Mutating a minibinder against a Tybeckvirinae mRNA interferase

The binder covered a stretch of strands and neighbouring loops on an mRNA interferase from Tybeckvirinae, a surface mixing aromatic, aliphatic and charged side chains. It was a 66-residue minibinder that met this surface with an N-terminal loop, two helices and the loop between them. All structures and binding outcomes here were computed rather than measured.

Target sequence: MLVNNERIERGNVYYADLGERQNSRDAVQRGRRPVLVVSNNLANKYSPAITIVPLTTRNKHHLPTHVEFELPNHGEMVSNTALCEQVRTINVDQLYFKIGVLDDDIMKEVNKCLGVALSL

Starting binder: MKFRFYFKADNPEEGLKAFLAARRNFEKMKKNFPKEDREYGDKFFNDQYKDFKKELKEYRKKKAAQ

In silico complex, binder last:
């Protein structure tokens, strides 16, 4: 699948629309935010269903499923957390534009935390 | 652990090419997004470019001294 005539690849970070919050008790990440593509590239090539991990700046309680790193935000480096326990499938149409690519050492930590989240 | 985007690869010149490609794609498509999302992208790419220029300048200075 393509976003803005570009192939979607594992490790890409996109600005995406995760939909509106249903109520104040909705515990999953929603709204427009950066997401990390974690589906494999064969699936990314042929499927409109893309598997992502949401990124957040508002993480107050660290878990073993969290990967912490810094992202640029308005001229600063701001702490971000990949919430691997919130891994989910979205439609490719929810990916708005690419904002970056994670390097391999961070993707190794994401792989580890996905394994923790899923008991692998 | 620090996260690396386009600028933090061992080869900042390749990082620049990837960044400029992503910025060009955003610029081509940004009118298709709501105003709020266009503003997010505009600021993101402008601020990243400022930080990237500084990092690239230091890289080129080191390479020229070799």
């Amino acid at each position: 699948m393509l976003v803005n005539n570009e192939r979607i690849e594992r490790g890409n970070v996109y600005y995406a629309d995760l939909g509106e919050r249903q109520n104040s008790r909705d515990a999953v990440q929603r709204g427009r935010r950066p997401v990390l593509v974690v589906s494999n590239n064969l699936a990314n090539k042929y499927s409109p269903a893309i598997t992502i991990v949401p990124l957040t700046t508002r993480n107050k309680h660290h878990l073993p499923t969290h990967v912490e790193f810094e992202l640029p935000n308005h001229g600063e480096m701001v702490s971000n957390t990949a919430l691997c326990e919130q891994v989910r499938t979205i439609n490719v149409d929810q990916l708005y534009f690419k904002i970056g690519v994670l390097d391999d050492d961070i993707m190794k930590e994401v792989n580890k935390c996905l394994g923790v989240a899923l008991s692998l | 652990m620090k996260f690396r985007f386009y600028f933090k690869a061992d080869n900042p010149e390749e990082g620049l090419k990837a960044f400029l490609a992503a910025r060009r794609n955003f610029e081509k498509m940004k009118k298709n997004f709501p105003k709020e999302d266009r503003e997010y992208g505009d600021k993101f790419f402008n601020d990243q470019y400022k930080d990237f220029k500084k990092e690239l300048k230091e890289y080129r200075k080191k390479k020229a001294a070799q």

Each candidate was made from, and compared with, the best design up to that point, called the reference. Mutations were always in the binder.

The first candidate had leucine in place of Tyr40, a second-helix residue that rested against target Tyr15. With this mutation, the binder was predicted to bind far less tightly. No reliable bound structure emerged, so it is only an inference that leucine was a poor substitute for the larger, polar-tipped ring.

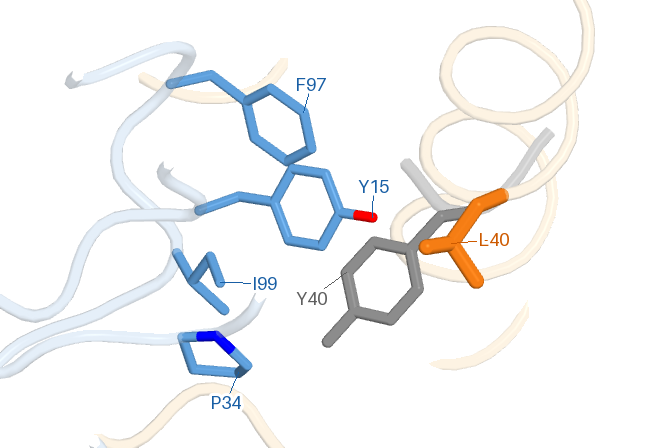
Leucine in place of Tyr40 near target Tyr15, Pro34, Phe97 and Ile99, with the old side chain gray, the new one orange and target residues blue. The close-ups each come from a single predicted structure, whose polar contacts are dashed; the text follows the consensus of the predictions, so the two can differ.

Next came leucine in place of Phe33, which lay between the helices and touched target Tyr96 and Phe97. Introducing it greatly increased the predicted affinity, and this candidate became the reference. Leucine kept both aromatic partners, while the binder's N-terminal loop rearranged: Lys8 gained a backbone hydrogen bond with target Val101, and Phe3 left target Phe69 and Leu71. The smaller side chain may have let the whole binder settle differently.

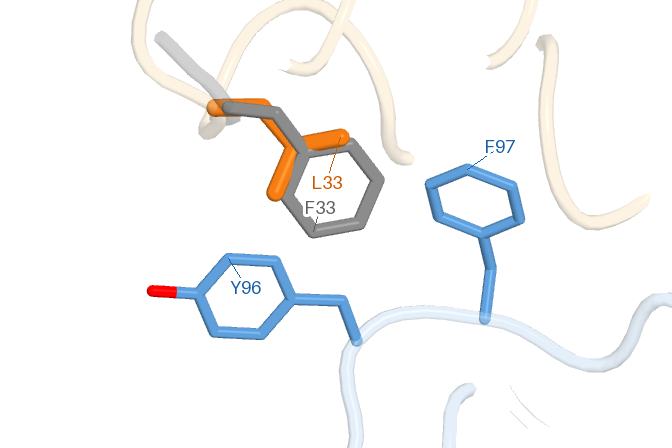
Leucine in place of Phe33, beside target Tyr96 and Phe97.

Tryptophan in place of Phe7 enlarged a loop residue lying on target Ile99 and Gly100. It made for a stronger predicted binder and was carried forward. Tryptophan kept those contacts, reached target Lys98 and formed a backbone hydrogen bond with target Val101. Its broader ring probably covered the strand better, since glycine leaves the backbone there accessible.

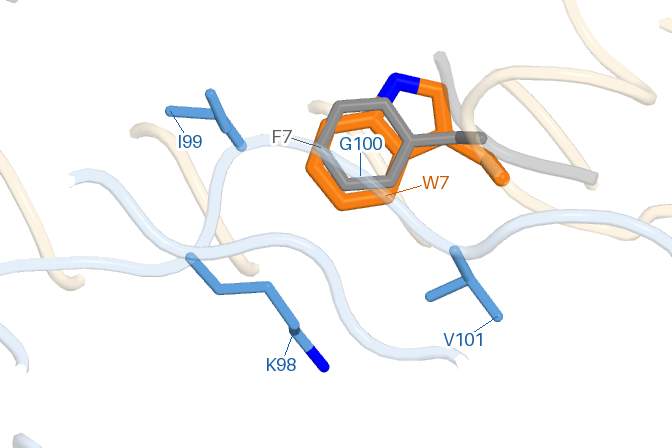
Tryptophan in place of Phe7, with target Lys98 through Val101.

Another candidate carried alanine in place of Tyr6, a loop residue that touched target Leu71, Pro72 and Met77 and shared a backbone hydrogen bond with Val101. In the model, it appeared much worse at binding. Alanine only grazed target Leu71, Val101 and Leu102, and the hydrogen bond was gone. The cost could have come from the lost backbone pairing as well as from the missing ring.

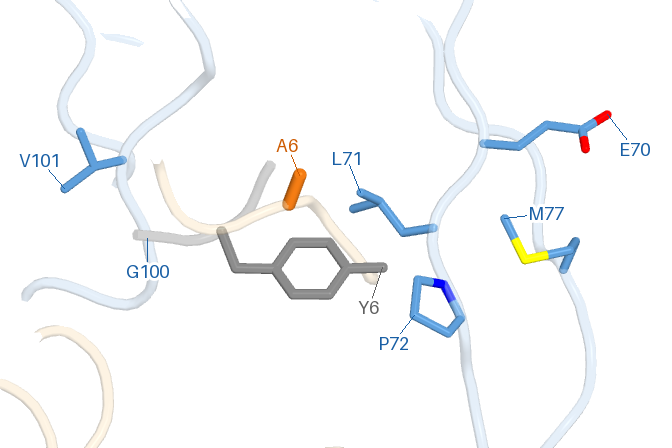
Alanine in place of Tyr6, near target Leu71, Pro72, Met77 and Val101.

Valine went in place of Lys8, a loop residue that paired backbones with target Val101, touched Asp103 and formed a salt bridge with Asp104. With valine, the computed binding was far weaker. The backbone bond survived and valine contacted target Val101 through Asp103, but the salt bridge disappeared. A positive charge seemingly suited this acidic patch better than a hydrophobic group.

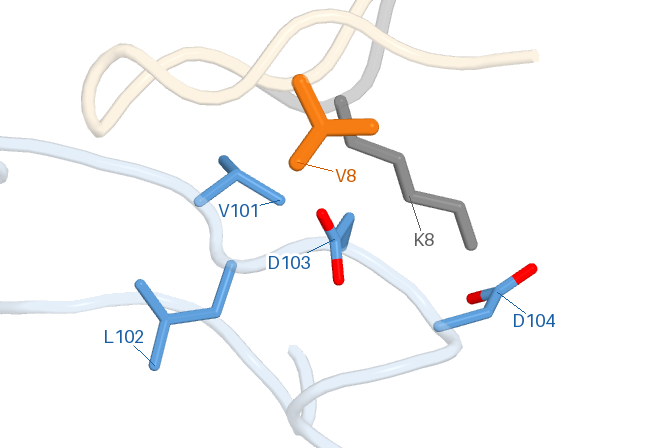
Valine in place of Lys8, with target Val101 through Asp104.

On the first helix, leucine was tried in place of Phe26, which leaned on target Phe97. The mutation sharply decreased the predicted affinity. The binder could not be placed on the target with confidence; plausibly, leucine lacked the reach and flat face needed to meet that ring.

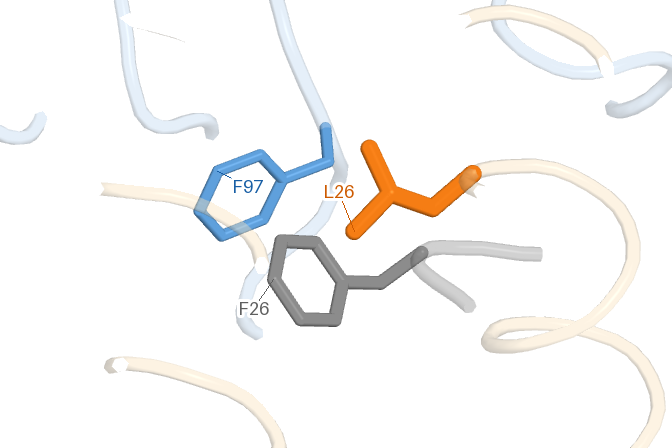
Leucine in place of Phe26, near target Phe97.

Leucine in place of Gln48 altered a second-helix residue that sat against target Pro72. It left a much weaker binder in the prediction. Leucine still touched the proline, and the only loss was between binder Lys8 and target Asp103. The contacts did not explain so large a drop.

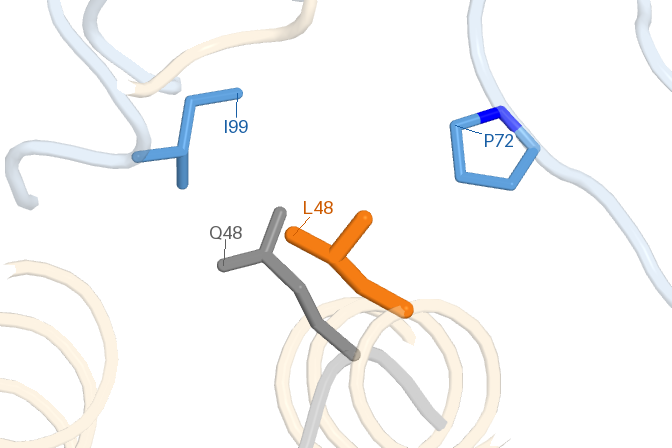
Leucine in place of Gln48, with target Pro72 and Ile99.

The next candidate had leucine in place of Asp37. This second-helix aspartate hydrogen-bonded to target Tyr15, formed a salt bridge with Arg32 and touched Tyr96. As modelled, the candidate was far worse at binding. Leucine kept the same neighbours but made neither polar interaction, and binder Leu33 lost target Tyr96. New contacts elsewhere apparently could not make up for the carboxylate.

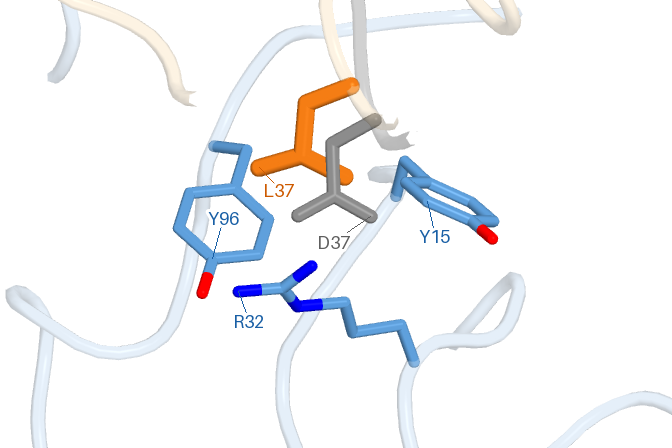
Leucine in place of Asp37, among target Tyr15, Arg32 and Tyr96.

Tyrosine in place of Phe45 added a hydroxyl to a second-helix ring that contacted target Phe97. With it, the binder was expected to bind much less tightly. The ring contact remained, and tyrosine even gained a hydrogen bond to the backbone of target Lys98. The contacts gave no clear reason, though stripping water from a hydroxyl can cost more than a new bond repays.

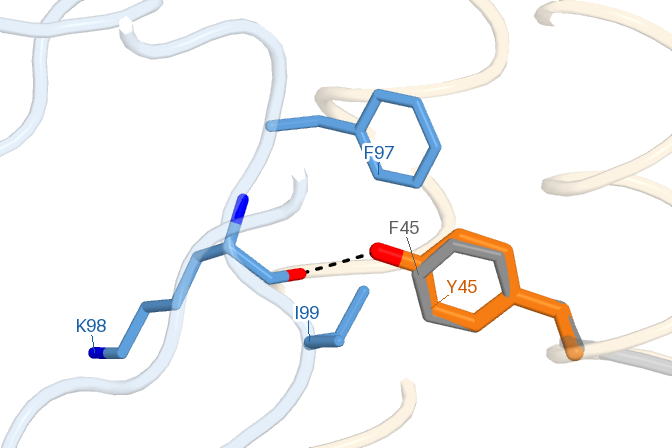
Tyrosine in place of Phe45, with target Phe97, Lys98 and Ile99.

Two second-helix mutations then came together: phenylalanine in place of Asp37, the partner of target Tyr15 and Arg32, and asparagine in place of Lys43, which touched target His74. Introducing them greatly lowered the computed affinity. There was no dependable complex to inspect. Losing the carboxylate was a likely contributor, but the two effects could not be separated.

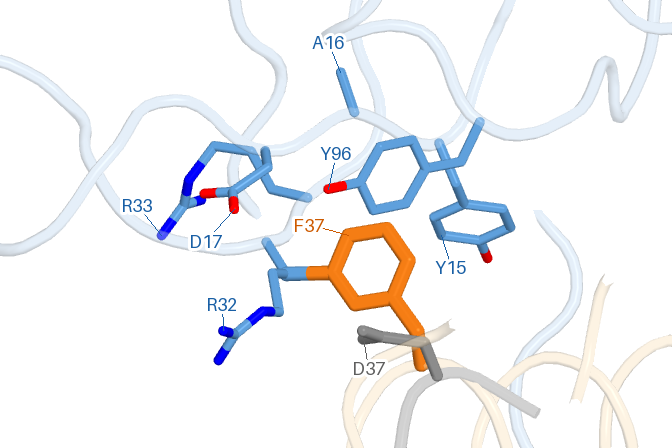
Phenylalanine in place of Asp37, near target Tyr15, Arg32 and Tyr96.

Tryptophan in place of Asp37 was tried alone, at the same site beside target Tyr15, Arg32 and Tyr96. It produced a far weaker predicted binder, with no trustworthy bound arrangement. Bulk may have contributed, but the smaller leucine had also fared badly, pointing to the aspartate's charge and hydrogen bonding.

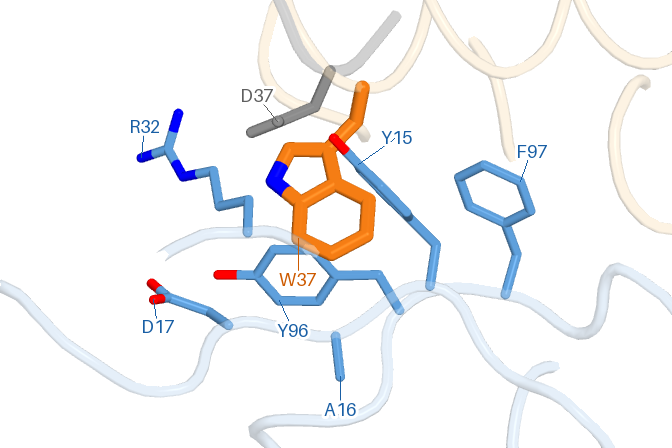
Tryptophan in place of Asp37, near target Tyr15, Arg32, Tyr96 and Phe97.

Valine in place of Phe45 revisited the second helix's contact with target Phe97. In the model, this left the binder much worse at binding, and its position on the target was uncertain. Valine is short and poorly suited to helices. Taken with the tyrosine result, this suggested a need for a large, wholly nonpolar side chain.

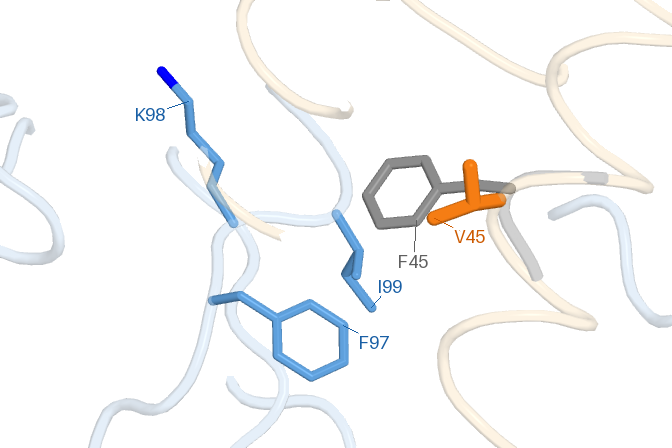
Valine in place of Phe45, laid onto the earlier design's pose, with target Phe97, Lys98 and Ile99.

One candidate combined leucine in place of Ala22, which brushed target Lys98 from the first helix, with alanine in place of Glu36, a second-helix salt-bridge partner of target Arg32. With both, predicted binding was far weaker. Leucine now rested on target Lys98, while alanine made no lasting contact. Binder Trp7 lost target Ile99, and binder Lys8 lost its backbone bond to target Val101. Leucine may have crowded that loop, though neither mutation was tested alone.

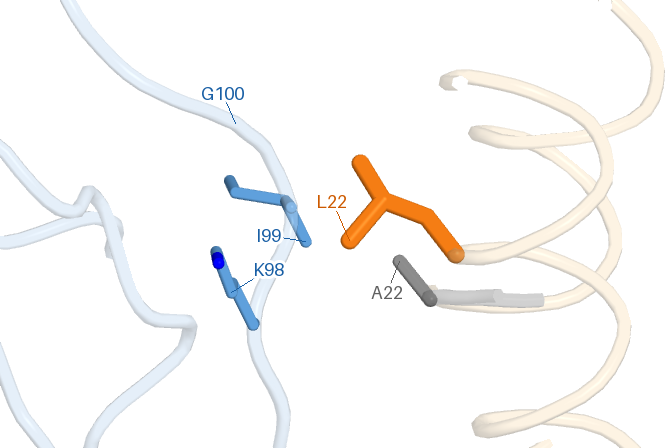
Leucine in place of Ala22, with target Lys98, Ile99 and Gly100.

Glycine in place of Tyr6, the loop residue against target Leu71, Pro72 and Met77, was paired with histidine in place of Met29, which touched target Asn4 and Phe97 from the first helix. Introducing the pair increased the predicted affinity, and both entered the reference. Histidine retained the Asn4 contact, and glycine, unlike alanine, kept the backbone bond to target Val101. Binder Lys2 gained a salt bridge to target Asp105, as did binder Arg4 to Asp103 and Asp105, while binder Glu36 lost its own. Glycine's flexibility may have helped the loop reach the acidic patch, but neither mutation could be credited separately.

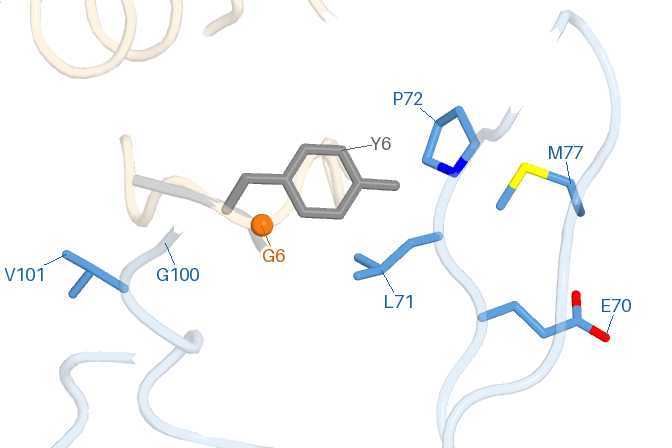
Glycine in place of Tyr6, near target Leu71, Pro72, Met77 and Val101.

Serine in place of Trp7, which spanned target Lys98 through Val101, came with phenylalanine in place of Tyr40, the neighbour of target Tyr15. Together they left a much weaker binder by prediction, without a well-defined complex. Removing the broad ring was a plausible cause, although the tyrosine hydroxyl might also have mattered.

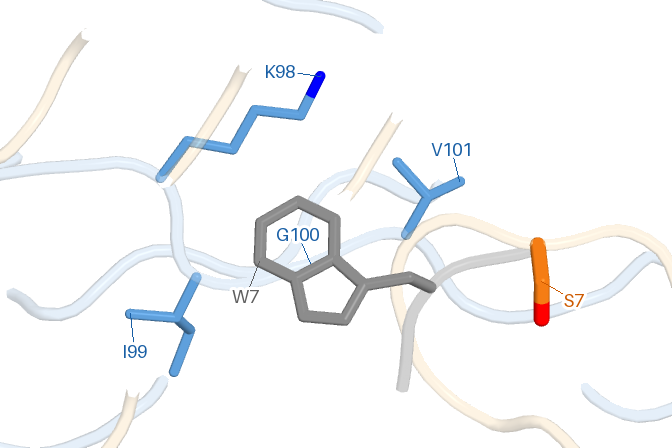
Serine in place of Trp7, near target Lys98 through Val101.

Isoleucine in place of Ala9 enlarged a loop residue that scarcely reached target Asp103. In the model, the binder appeared worse at binding. The new residue made a backbone hydrogen bond to that aspartate, but binder Lys2 and Arg4 lost their salt bridges. The branched side chain may have shifted the loop.

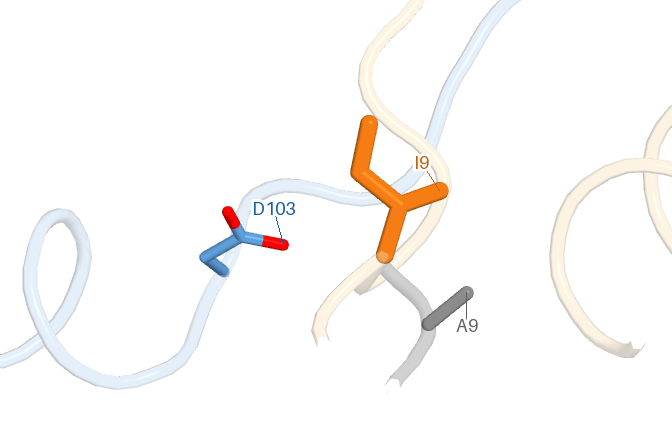
Isoleucine in place of Ala9, beside target Asp103.

Isoleucine in place of Phe5, a loop residue lightly touching target Leu71 and Pro72, was combined with valine in place of His29, which contacted target Asn4. With these mutations, the binder was predicted to bind far less tightly. Isoleucine settled against target Val13, Leu71 and Leu102, and valine kept the Asn4 contact. Binder Glu36 regained its salt bridge, but Lys2 and Arg4 again lost theirs, possibly a poor trade. Which mutation was responsible remained unresolved.

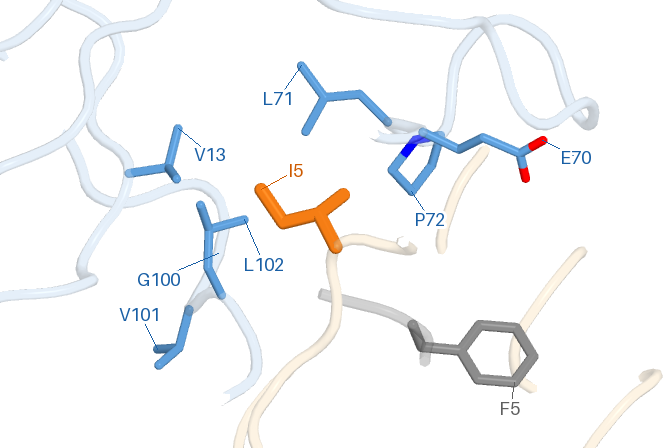
Isoleucine in place of Phe5, with the old binder laid onto the new pose, near target Val13, Leu71, Pro72 and Leu102.

The best design overall carried glycine in place of Tyr6, tryptophan in place of Phe7, histidine in place of Met29 and leucine in place of Phe33. Its predicted binding was far better than the starting binder's, and its interface was modelled with confidence.

Final binder: MKFRFGWKADNPEEGLKAFLAARRNFEKHKKNLPKEDREYGDKFFNDQYKDFKKELKEYRKKKAAQ

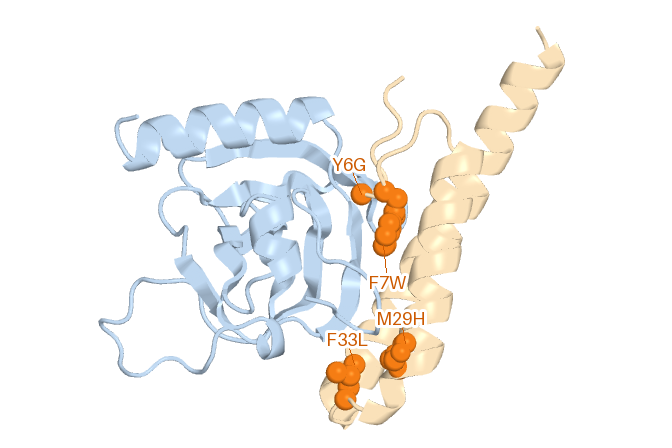
The whole final complex, with the target pale blue, the binder pale orange and side chains that differ from the start as orange spheres.

For this target, the predictions favored an N-terminal loop whose backbone paired with target Val101 at binder positions 6 and 8, with tryptophan between them covering the strand. Glycine at 6 was favored in company with histidine at 29. Positive side chains at binder positions 2, 4 and 8 complemented target Asp103 through Asp105, although only position 8 was tested directly. Around target Tyr96 and Phe97, the preferred binder residues were phenylalanine at 26 and 45 and leucine at 33. Target Tyr15 and Arg32 were best served by binder Asp37, with Tyr40 alongside, and glutamine was preferred to leucine at binder position 48.

The predictions argued against hydrophobic replacements at 8 or 37, smaller aliphatic residues at 26, 40 or 45, a hydroxyl at 45, and alanine at 6. Extra contacts were also no guarantee of better predicted binding, particularly when the N-terminal loop gave up its backbone pairing or salt bridges in exchange.